Side-chain edits to a minibinder against a metal-sensitive repressor

The target was a bacterial protein of the metal-sensitive transcriptional repressor family, possibly a single domain of it. Its site was a mostly helical surface on which leucine, isoleucine and methionine side chains lay among charged residues.

Target sequence: MHPCHSKHLSKLNRVAGQVEAIKKMINENRYCVDIMTQIKAARSALKAIELAVLETHMRSCLEECHNDQDVREEKISEIMALLKKYE

Starting binder, 94 residues: NPLSPEEREMAAFIRKMAEPMAEEVAKSPTLRENMAQIILRVLLRASGEGEDEAEIKRVARGVKVASEEEARRLLSEGLTEMMSVMVAEQLAAQ

Structure prediction before any mutation:
Amino acid sequence: MHPCHSKHLSKLNRVAGQVEAIKKMINENRYCVDIMTQIKAARSALKAIELAVLETHMRSCLEECHNDQDVREEKISEIMALLKKYE
Amino acid sequence: NPLSPEEREMAAFIRKMAEPMAEEVAKSPTLRENMAQIILRVLLRASGEGEDEAEIKRVARGVKVASEEEARRLLSEGLTEMMSVMVAEQLAAQ
């Protein structure tokens, strides 16, 4: 496991707390719009984490290209394939 | 001060990364939106400003709905700046 991805864990733990709060709201029979609003917030937070993981990968690719120009085109293709796959 | 040879080589390297990515990303509204969010978070974090979620989404939406040419221009500039920041941050971390 790369150490730089471990920094995303605190954000993910926060999302885990959001999910627990949603479970509690459901058990309390809270108004459905309030529940849906919290679900949308959790989805948005997960998307931000996904993009942060992609950012970390881009940083790694950029470092490799800076150290070895011969791999530049390969790393650009790798980044673009990942961005398209997870769009 | 004029750029050193090393600084000119770095700028050329970043442009060779940024321009083809901007061109390809600009073809897809979803890719534009996702990439704009990555760019904005990196740049706001580097400037010491807070990552205002609503503003990030507003600006990313603007890039998403722009013409392909305007999106390509914005993304080329943003990727260039973001990659410059990334390289600077990596060197500082060593």

The binder met this site chiefly through helices 1, 2 and 4. Each trial edited the best design so far, called the parent sequence, and was compared with it. All structures and effects on binding were computed rather than measured.

1. The edit p.Ile38Asn replaced a helix 2 isoleucine that lay against target Leu51 and Glu55. Per the model, it probably impaired recognition of the target severely. The variant could not be placed reliably on the site, which suggested that a polar amide was a poor substitute for a hydrocarbon side chain on this patch. The edit was discarded.

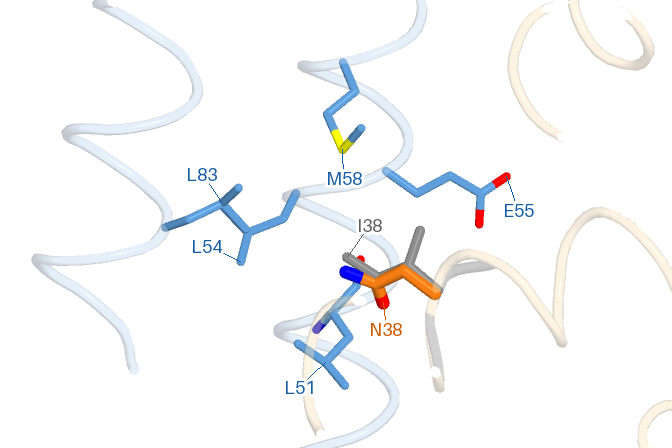
Binder p.Ile38Asn is shown with target Leu51, Leu54, Glu55 and Met58, with the old side chain in gray, the new one in orange and target residues in blue. These views use one predicted model apiece and draw its polar contacts as dashes; the discussion ignores those that don't recur across predictions.

2. In helix 4, p.Arg73Lys + p.Gln90Ile changed an arginine with no stable target contact and a glutamine that touched target Glu63 and hydrogen-bonded to the backbone of target Arg59. Adding the pair was expected to make binding tighter, and this variant became the parent sequence. Lys73 made no stable contact either, whereas Ile90 gave up the hydrogen bond and rested on target Leu62 and Glu63. In helix 1, Glu9 gained a salt bridge to target Arg72, and Phe13 shifted from target Leu62 and His66 to Arg72 and Ile76. Nonpolar packing by Ile90 was a plausible cause, although neither edit was tested alone.

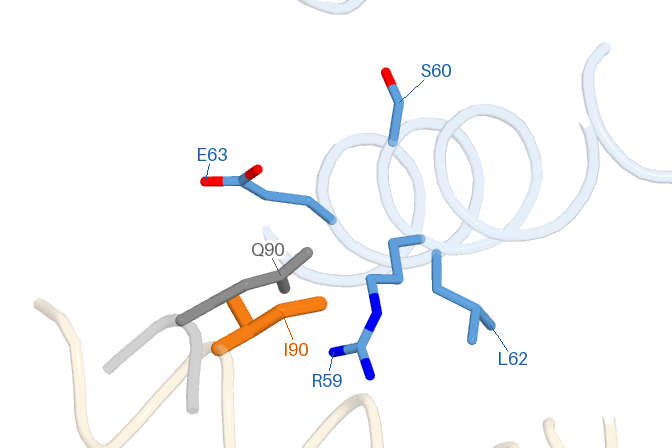
Binder p.Gln90Ile is shown with target Arg59, Leu62 and Glu63.

3. The pair p.Met17Phe + p.Gln94Leu altered a helix 1 methionine touching target Leu62 and Ile76, and the terminal glutamine, which grazed target Asn67. The predicted call was reduced binding, and the pair was dropped. Phe17 kept only the Ile76 contact, Leu94 reached target His66, and binder Pro20 and Val25 lost their contacts with target Met80 and Leu83. A rigid ring may have displaced helix 1, but the effects of the two edits could not be separated.

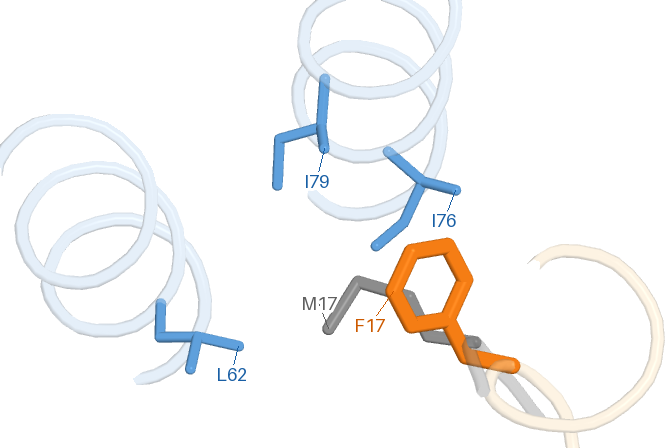
Binder p.Met17Phe appears beside target Leu62, Ile76 and Ile79.

4. With p.Lys16Leu + p.Met35Phe, the edits fell on a helix 1 lysine salt-bridged to target Glu73 and a helix 2 methionine resting on target Met58. The binder carrying them roughly matched the parent sequence in predicted binding and was not retained. Leu16 had no stable contact, while Phe35 spanned target Leu54, Met58 and Leu83. Broader packing may have offset the loss of the salt bridge and of contacts made by binder Ser28 and Leu31.

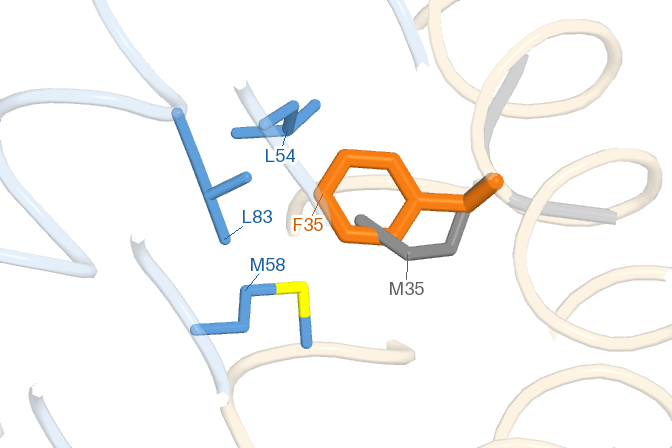
Binder p.Met35Phe is drawn with target Leu54, Met58 and Leu83.

5. The edit p.Asn34Asp changed a helix 2 residue lying against target Leu51 and Tyr86. Per the model, it probably caused a large loss of recognition, and it was rejected. No dependable bound arrangement emerged. Because aspartate has nearly the shape of asparagine, the likely cause was chemical: a carboxylate is costly to strip of water beside nonpolar side chains.

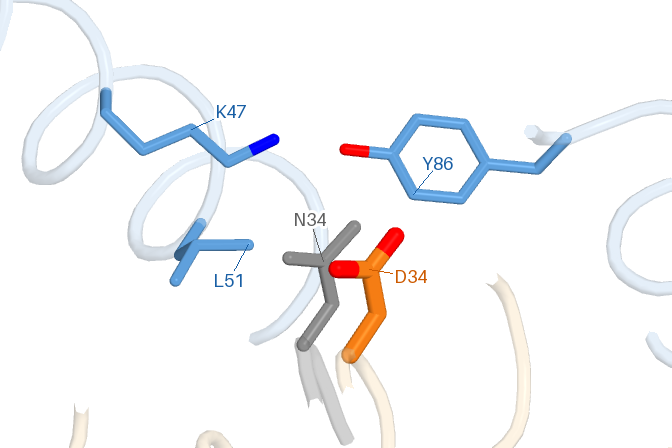
Binder p.Asn34Asp is shown with target Lys47, Leu51 and Tyr86.

6. In helix 1, p.Pro20Leu replaced a proline that touched target Met80. Adding it was expected to tighten binding, and it was carried into the parent sequence. Leu20 still lay on Met80. Elsewhere, binder Glu9 and Asn34 gained hydrogen bonds to target Gln69 and Tyr86, and binder Ile38 reached target Met58, although binder Met17 and Ser28 lost contacts. Proline lacks the backbone hydrogen that a regular helix needs, so leucine may have steadied helix 1 while offering the target more nonpolar surface.

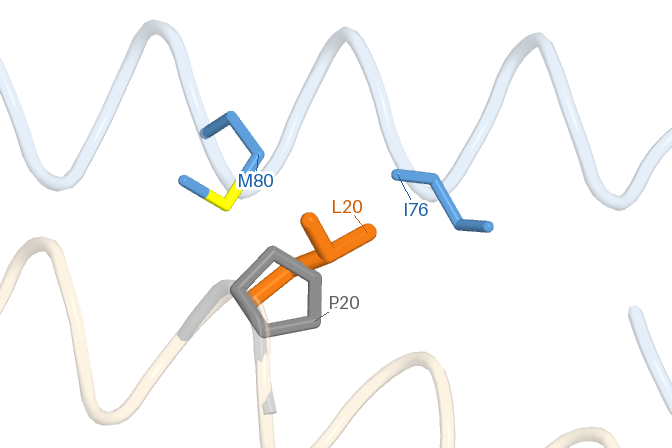
Binder p.Pro20Leu appears beside target Ile76 and Met80.

7. The edit p.Asn34Glu replaced the helix 2 asparagine, which now touched target Leu51 and hydrogen-bonded to target Tyr86. The predicted call was greatly reduced binding, so the parent sequence stood. The model found no convincing placement for the variant. Acids of two lengths had now fared alike, which pointed to negative charge more than size.

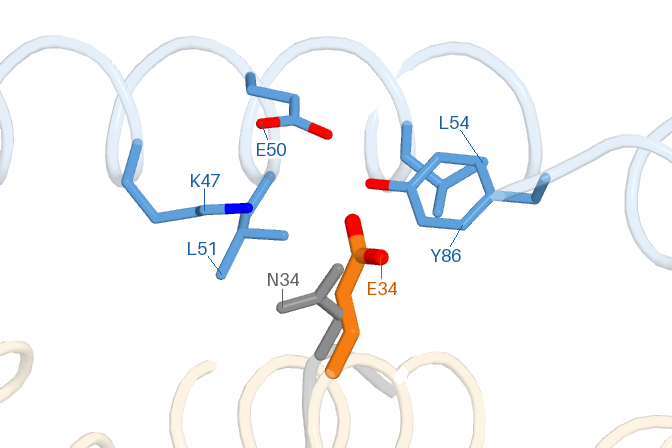
Binder p.Asn34Glu is drawn with target Lys47, Glu50, Leu51 and Tyr86.

8. The pair p.Met17Leu + p.Lys64Arg changed the helix 1 methionine, by then resting on target Ile79, and a helix 3 lysine without a stable target contact. This binder performed about as well as the parent sequence in modelled binding and was not kept. Leu17 only brushed target Leu62, Ile76 and Ile79, Arg64 found no partner, and binder Lys16 lost its salt bridge to target Glu73. Both edits preserved the character of the side chain, which may explain the tolerance.

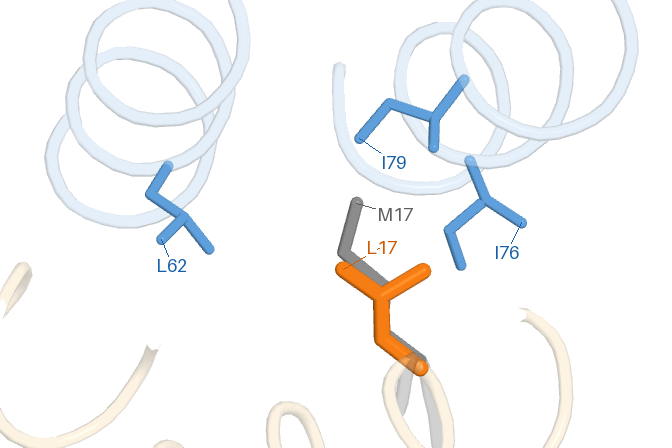
Binder p.Met17Leu is shown with target Leu62, Ile76 and Ile79.

9. In p.Glu24Lys + p.Arg45Lys, the helix 1 glutamate had touched target Met80, Leu83 and Lys84, and the helix 2 arginine had formed a salt bridge with target Glu55 while lying near target Arg59. Per the model, the pair probably impaired recognition, and it was discarded. Lys24 kept the Met80 and Lys84 contacts, but Lys45 held none steadily. A positive charge beside target Lys84, a side chain too short to reach target Glu55, or both could have been responsible.

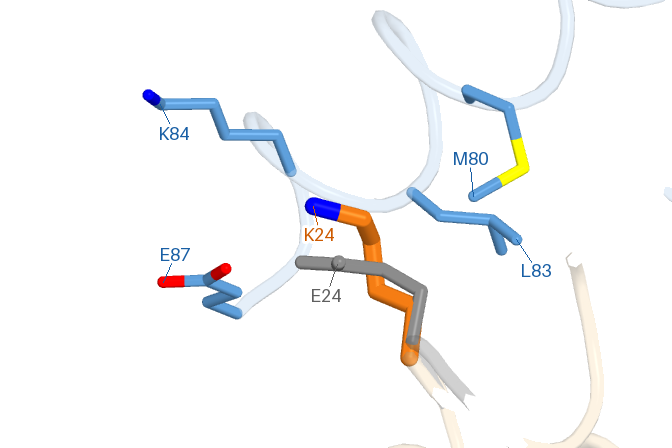
Binder p.Glu24Lys appears beside target Met80, Leu83 and Lys84.

10. The edit p.Met17Leu was next made alone, on the helix 1 residue touching target Ile79. Binding was expected to be little different, and the parent sequence was unchanged. Leu17 lay against target Ile76 and Ile79, so either aliphatic side chain appeared to suit this nonpolar patch.

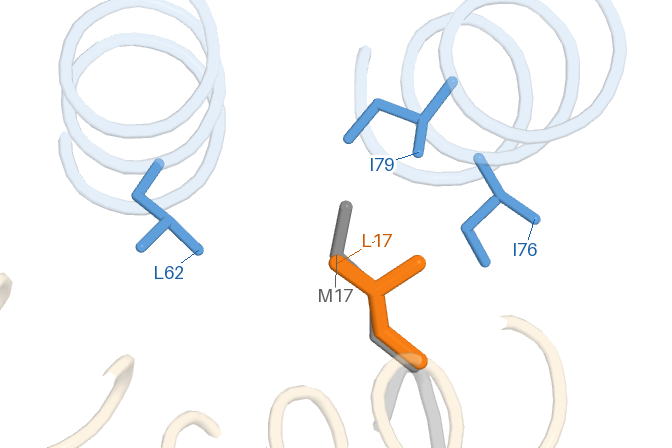
Binder p.Met17Leu is drawn with target Leu62, Ile76 and Ile79.

11. The pair p.Ile38Phe + p.Val87Thr altered the helix 2 isoleucine seated among target Leu51, Leu54, Glu55 and Met58, and a helix 4 valine that grazed target Leu62 and His66. The prediction was reduced binding, and neither edit was kept. Phe38 met the same partners and Thr87 brushed Leu62, but binder Asn34 lost its hold on target Leu51 and Tyr86, and binder Leu31 left target Leu83. The larger ring may have pushed part of helix 2 away, although the threonine could also have contributed.

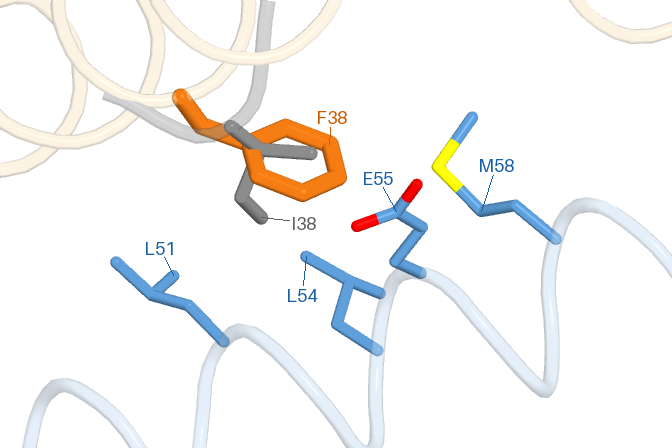
Binder p.Ile38Phe is shown with target Leu51, Leu54, Glu55 and Met58.

12. Both edits in p.Leu31Lys + p.Asn34Asp lay in helix 2, where the leucine touched target Leu83 and Tyr86 and the asparagine engaged target Leu51 and Tyr86. The binder carrying them fell far short of the parent sequence in predicted binding and was rejected. It had no trustworthy position on the target. Aspartate alone had been damaging in trial 5, so the effect of the lysine remained unknown.

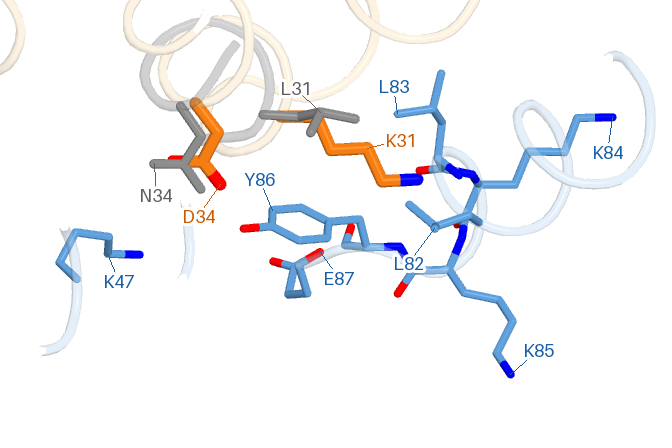
Binder p.Leu31Lys + p.Asn34Asp appears beside target Lys47, Leu83, Tyr86 and Glu87.

13. The edit p.Glu89Lys reversed the charge of a helix 4 residue salt-bridged to target Arg59. Per the model, it probably impaired recognition, and it was dropped. Lys89 made no lasting contact, and the rest of the interface was unchanged, which suggested that the charge pairing had been useful.

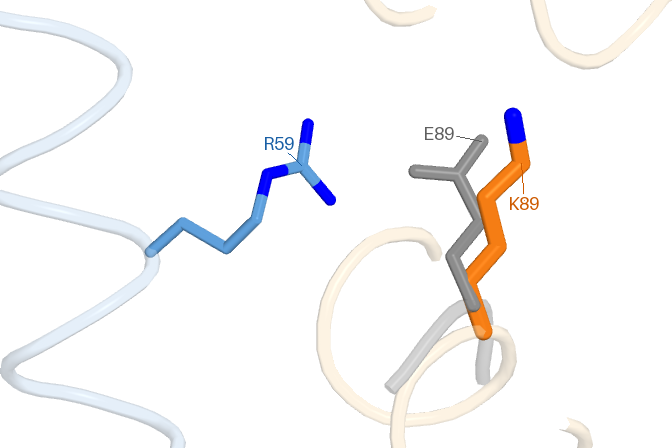
Binder p.Glu89Lys is drawn with target Arg59.

14. The edit p.Glu55Ala shortened the binder's own Glu55, a helix 3 residue with no stable target contact. It was expected to leave binding about the same and was not adopted. Alanine made no steady contact either, consistent with a position outside the interface.

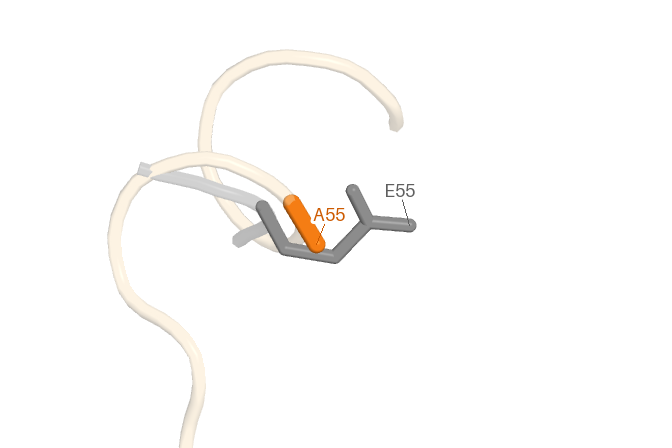
Binder p.Glu55Ala is shown with no target residue near enough to draw.

15. The pair p.Asn34Ile + p.Val87Leu replaced the helix 2 asparagine engaging target Leu51 and Tyr86, and the helix 4 valine skimming target Leu62 and His66. The predicted call was essentially unchanged binding, and the parent sequence stayed. Ile34 lay against target Lys47, Leu51 and Tyr86, and Leu87 against target His66. Target Leu62 gained contact with binder Ile14 but lost it with binder Met86 and Ile90. The hydrogen bond at position 34 thus seemed replaceable by nonpolar packing, at least alongside Leu87.

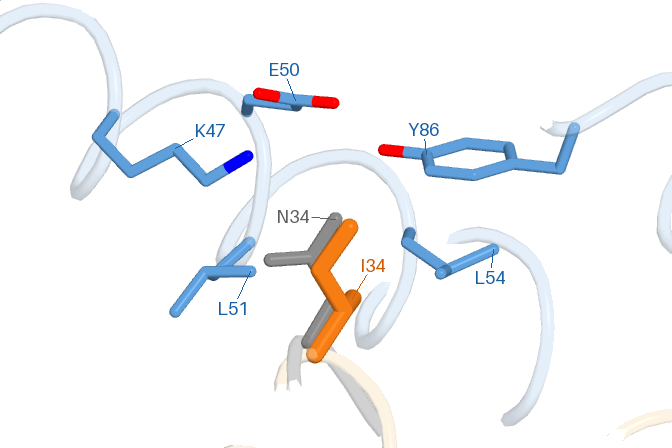
Binder p.Asn34Ile appears beside target Lys47, Leu51 and Tyr86.

16. In helix 4, p.Met86Gly replaced a methionine lying across target Arg59 and Leu62. This binder greatly underperformed the parent sequence in computed binding and was discarded. Its bound position could not be established. Glycine removes the side chain and also tends to loosen helices, and either effect could have accounted for the result.

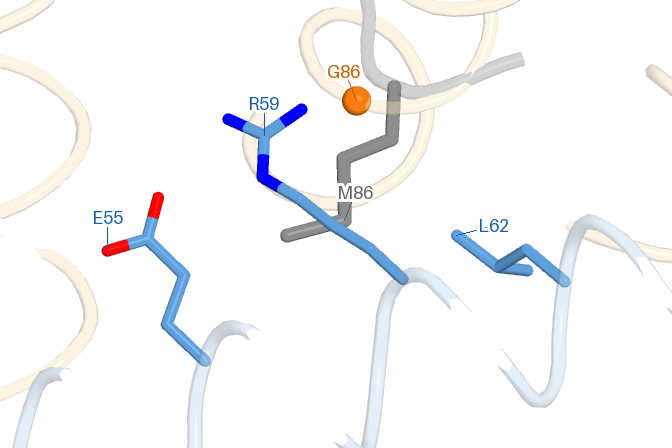
Binder p.Met86Gly is drawn with target Glu55, Arg59 and Leu62.

The best design overall carried p.Pro20Leu + p.Arg73Lys + p.Gln90Ile. It was predicted to bind better than the starting binder, and its interface was modelled with confidence.

Final binder: NPLSPEEREMAAFIRKMAELMAEEVAKSPTLRENMAQIILRVLLRASGEGEDEAEIKRVARGVKVASEEEARKLLSEGLTEMMSVMVAEILAAQ

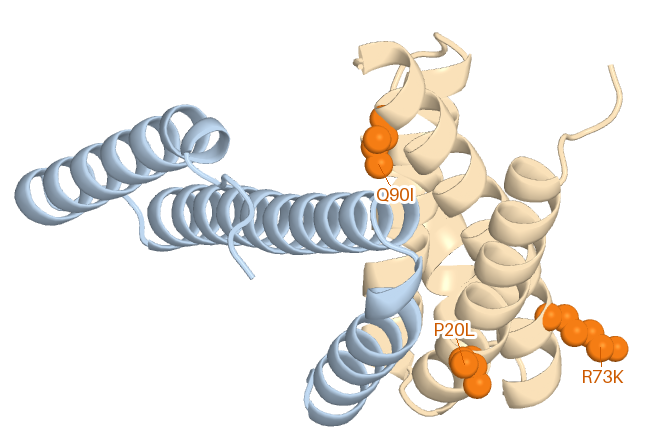
The whole final complex is shown with the target in pale blue, the binder in pale orange and the side chains that differ from the start as orange spheres.

The predictions favored nonpolar side chains presented by three binder helices. On helix 1, leucine was preferred to proline at position 20, against target Met80, while methionine or leucine served at position 17, near target Ile79. On helix 2, Ile38 suited the patch formed by target Leu51, Leu54 and Met58, and position 34 called for an uncharged residue beside target Leu51 and Tyr86. On helix 4, Met86 and Ile90 covered target Leu62, although support for Ile90 came only from a paired edit. Complementary charges accompanied this packing, with binder Glu89 opposite target Arg59 and, less certainly, binder Arg45 opposite target Glu55.

The predictions weighed most heavily against an acid at binder position 34, asparagine at 38 and glycine at 86, and also disfavored lysine at 89. Phenylalanine at 17 or 38 and lysine at 24 or 45 were suspect, but each was seen only together with another edit.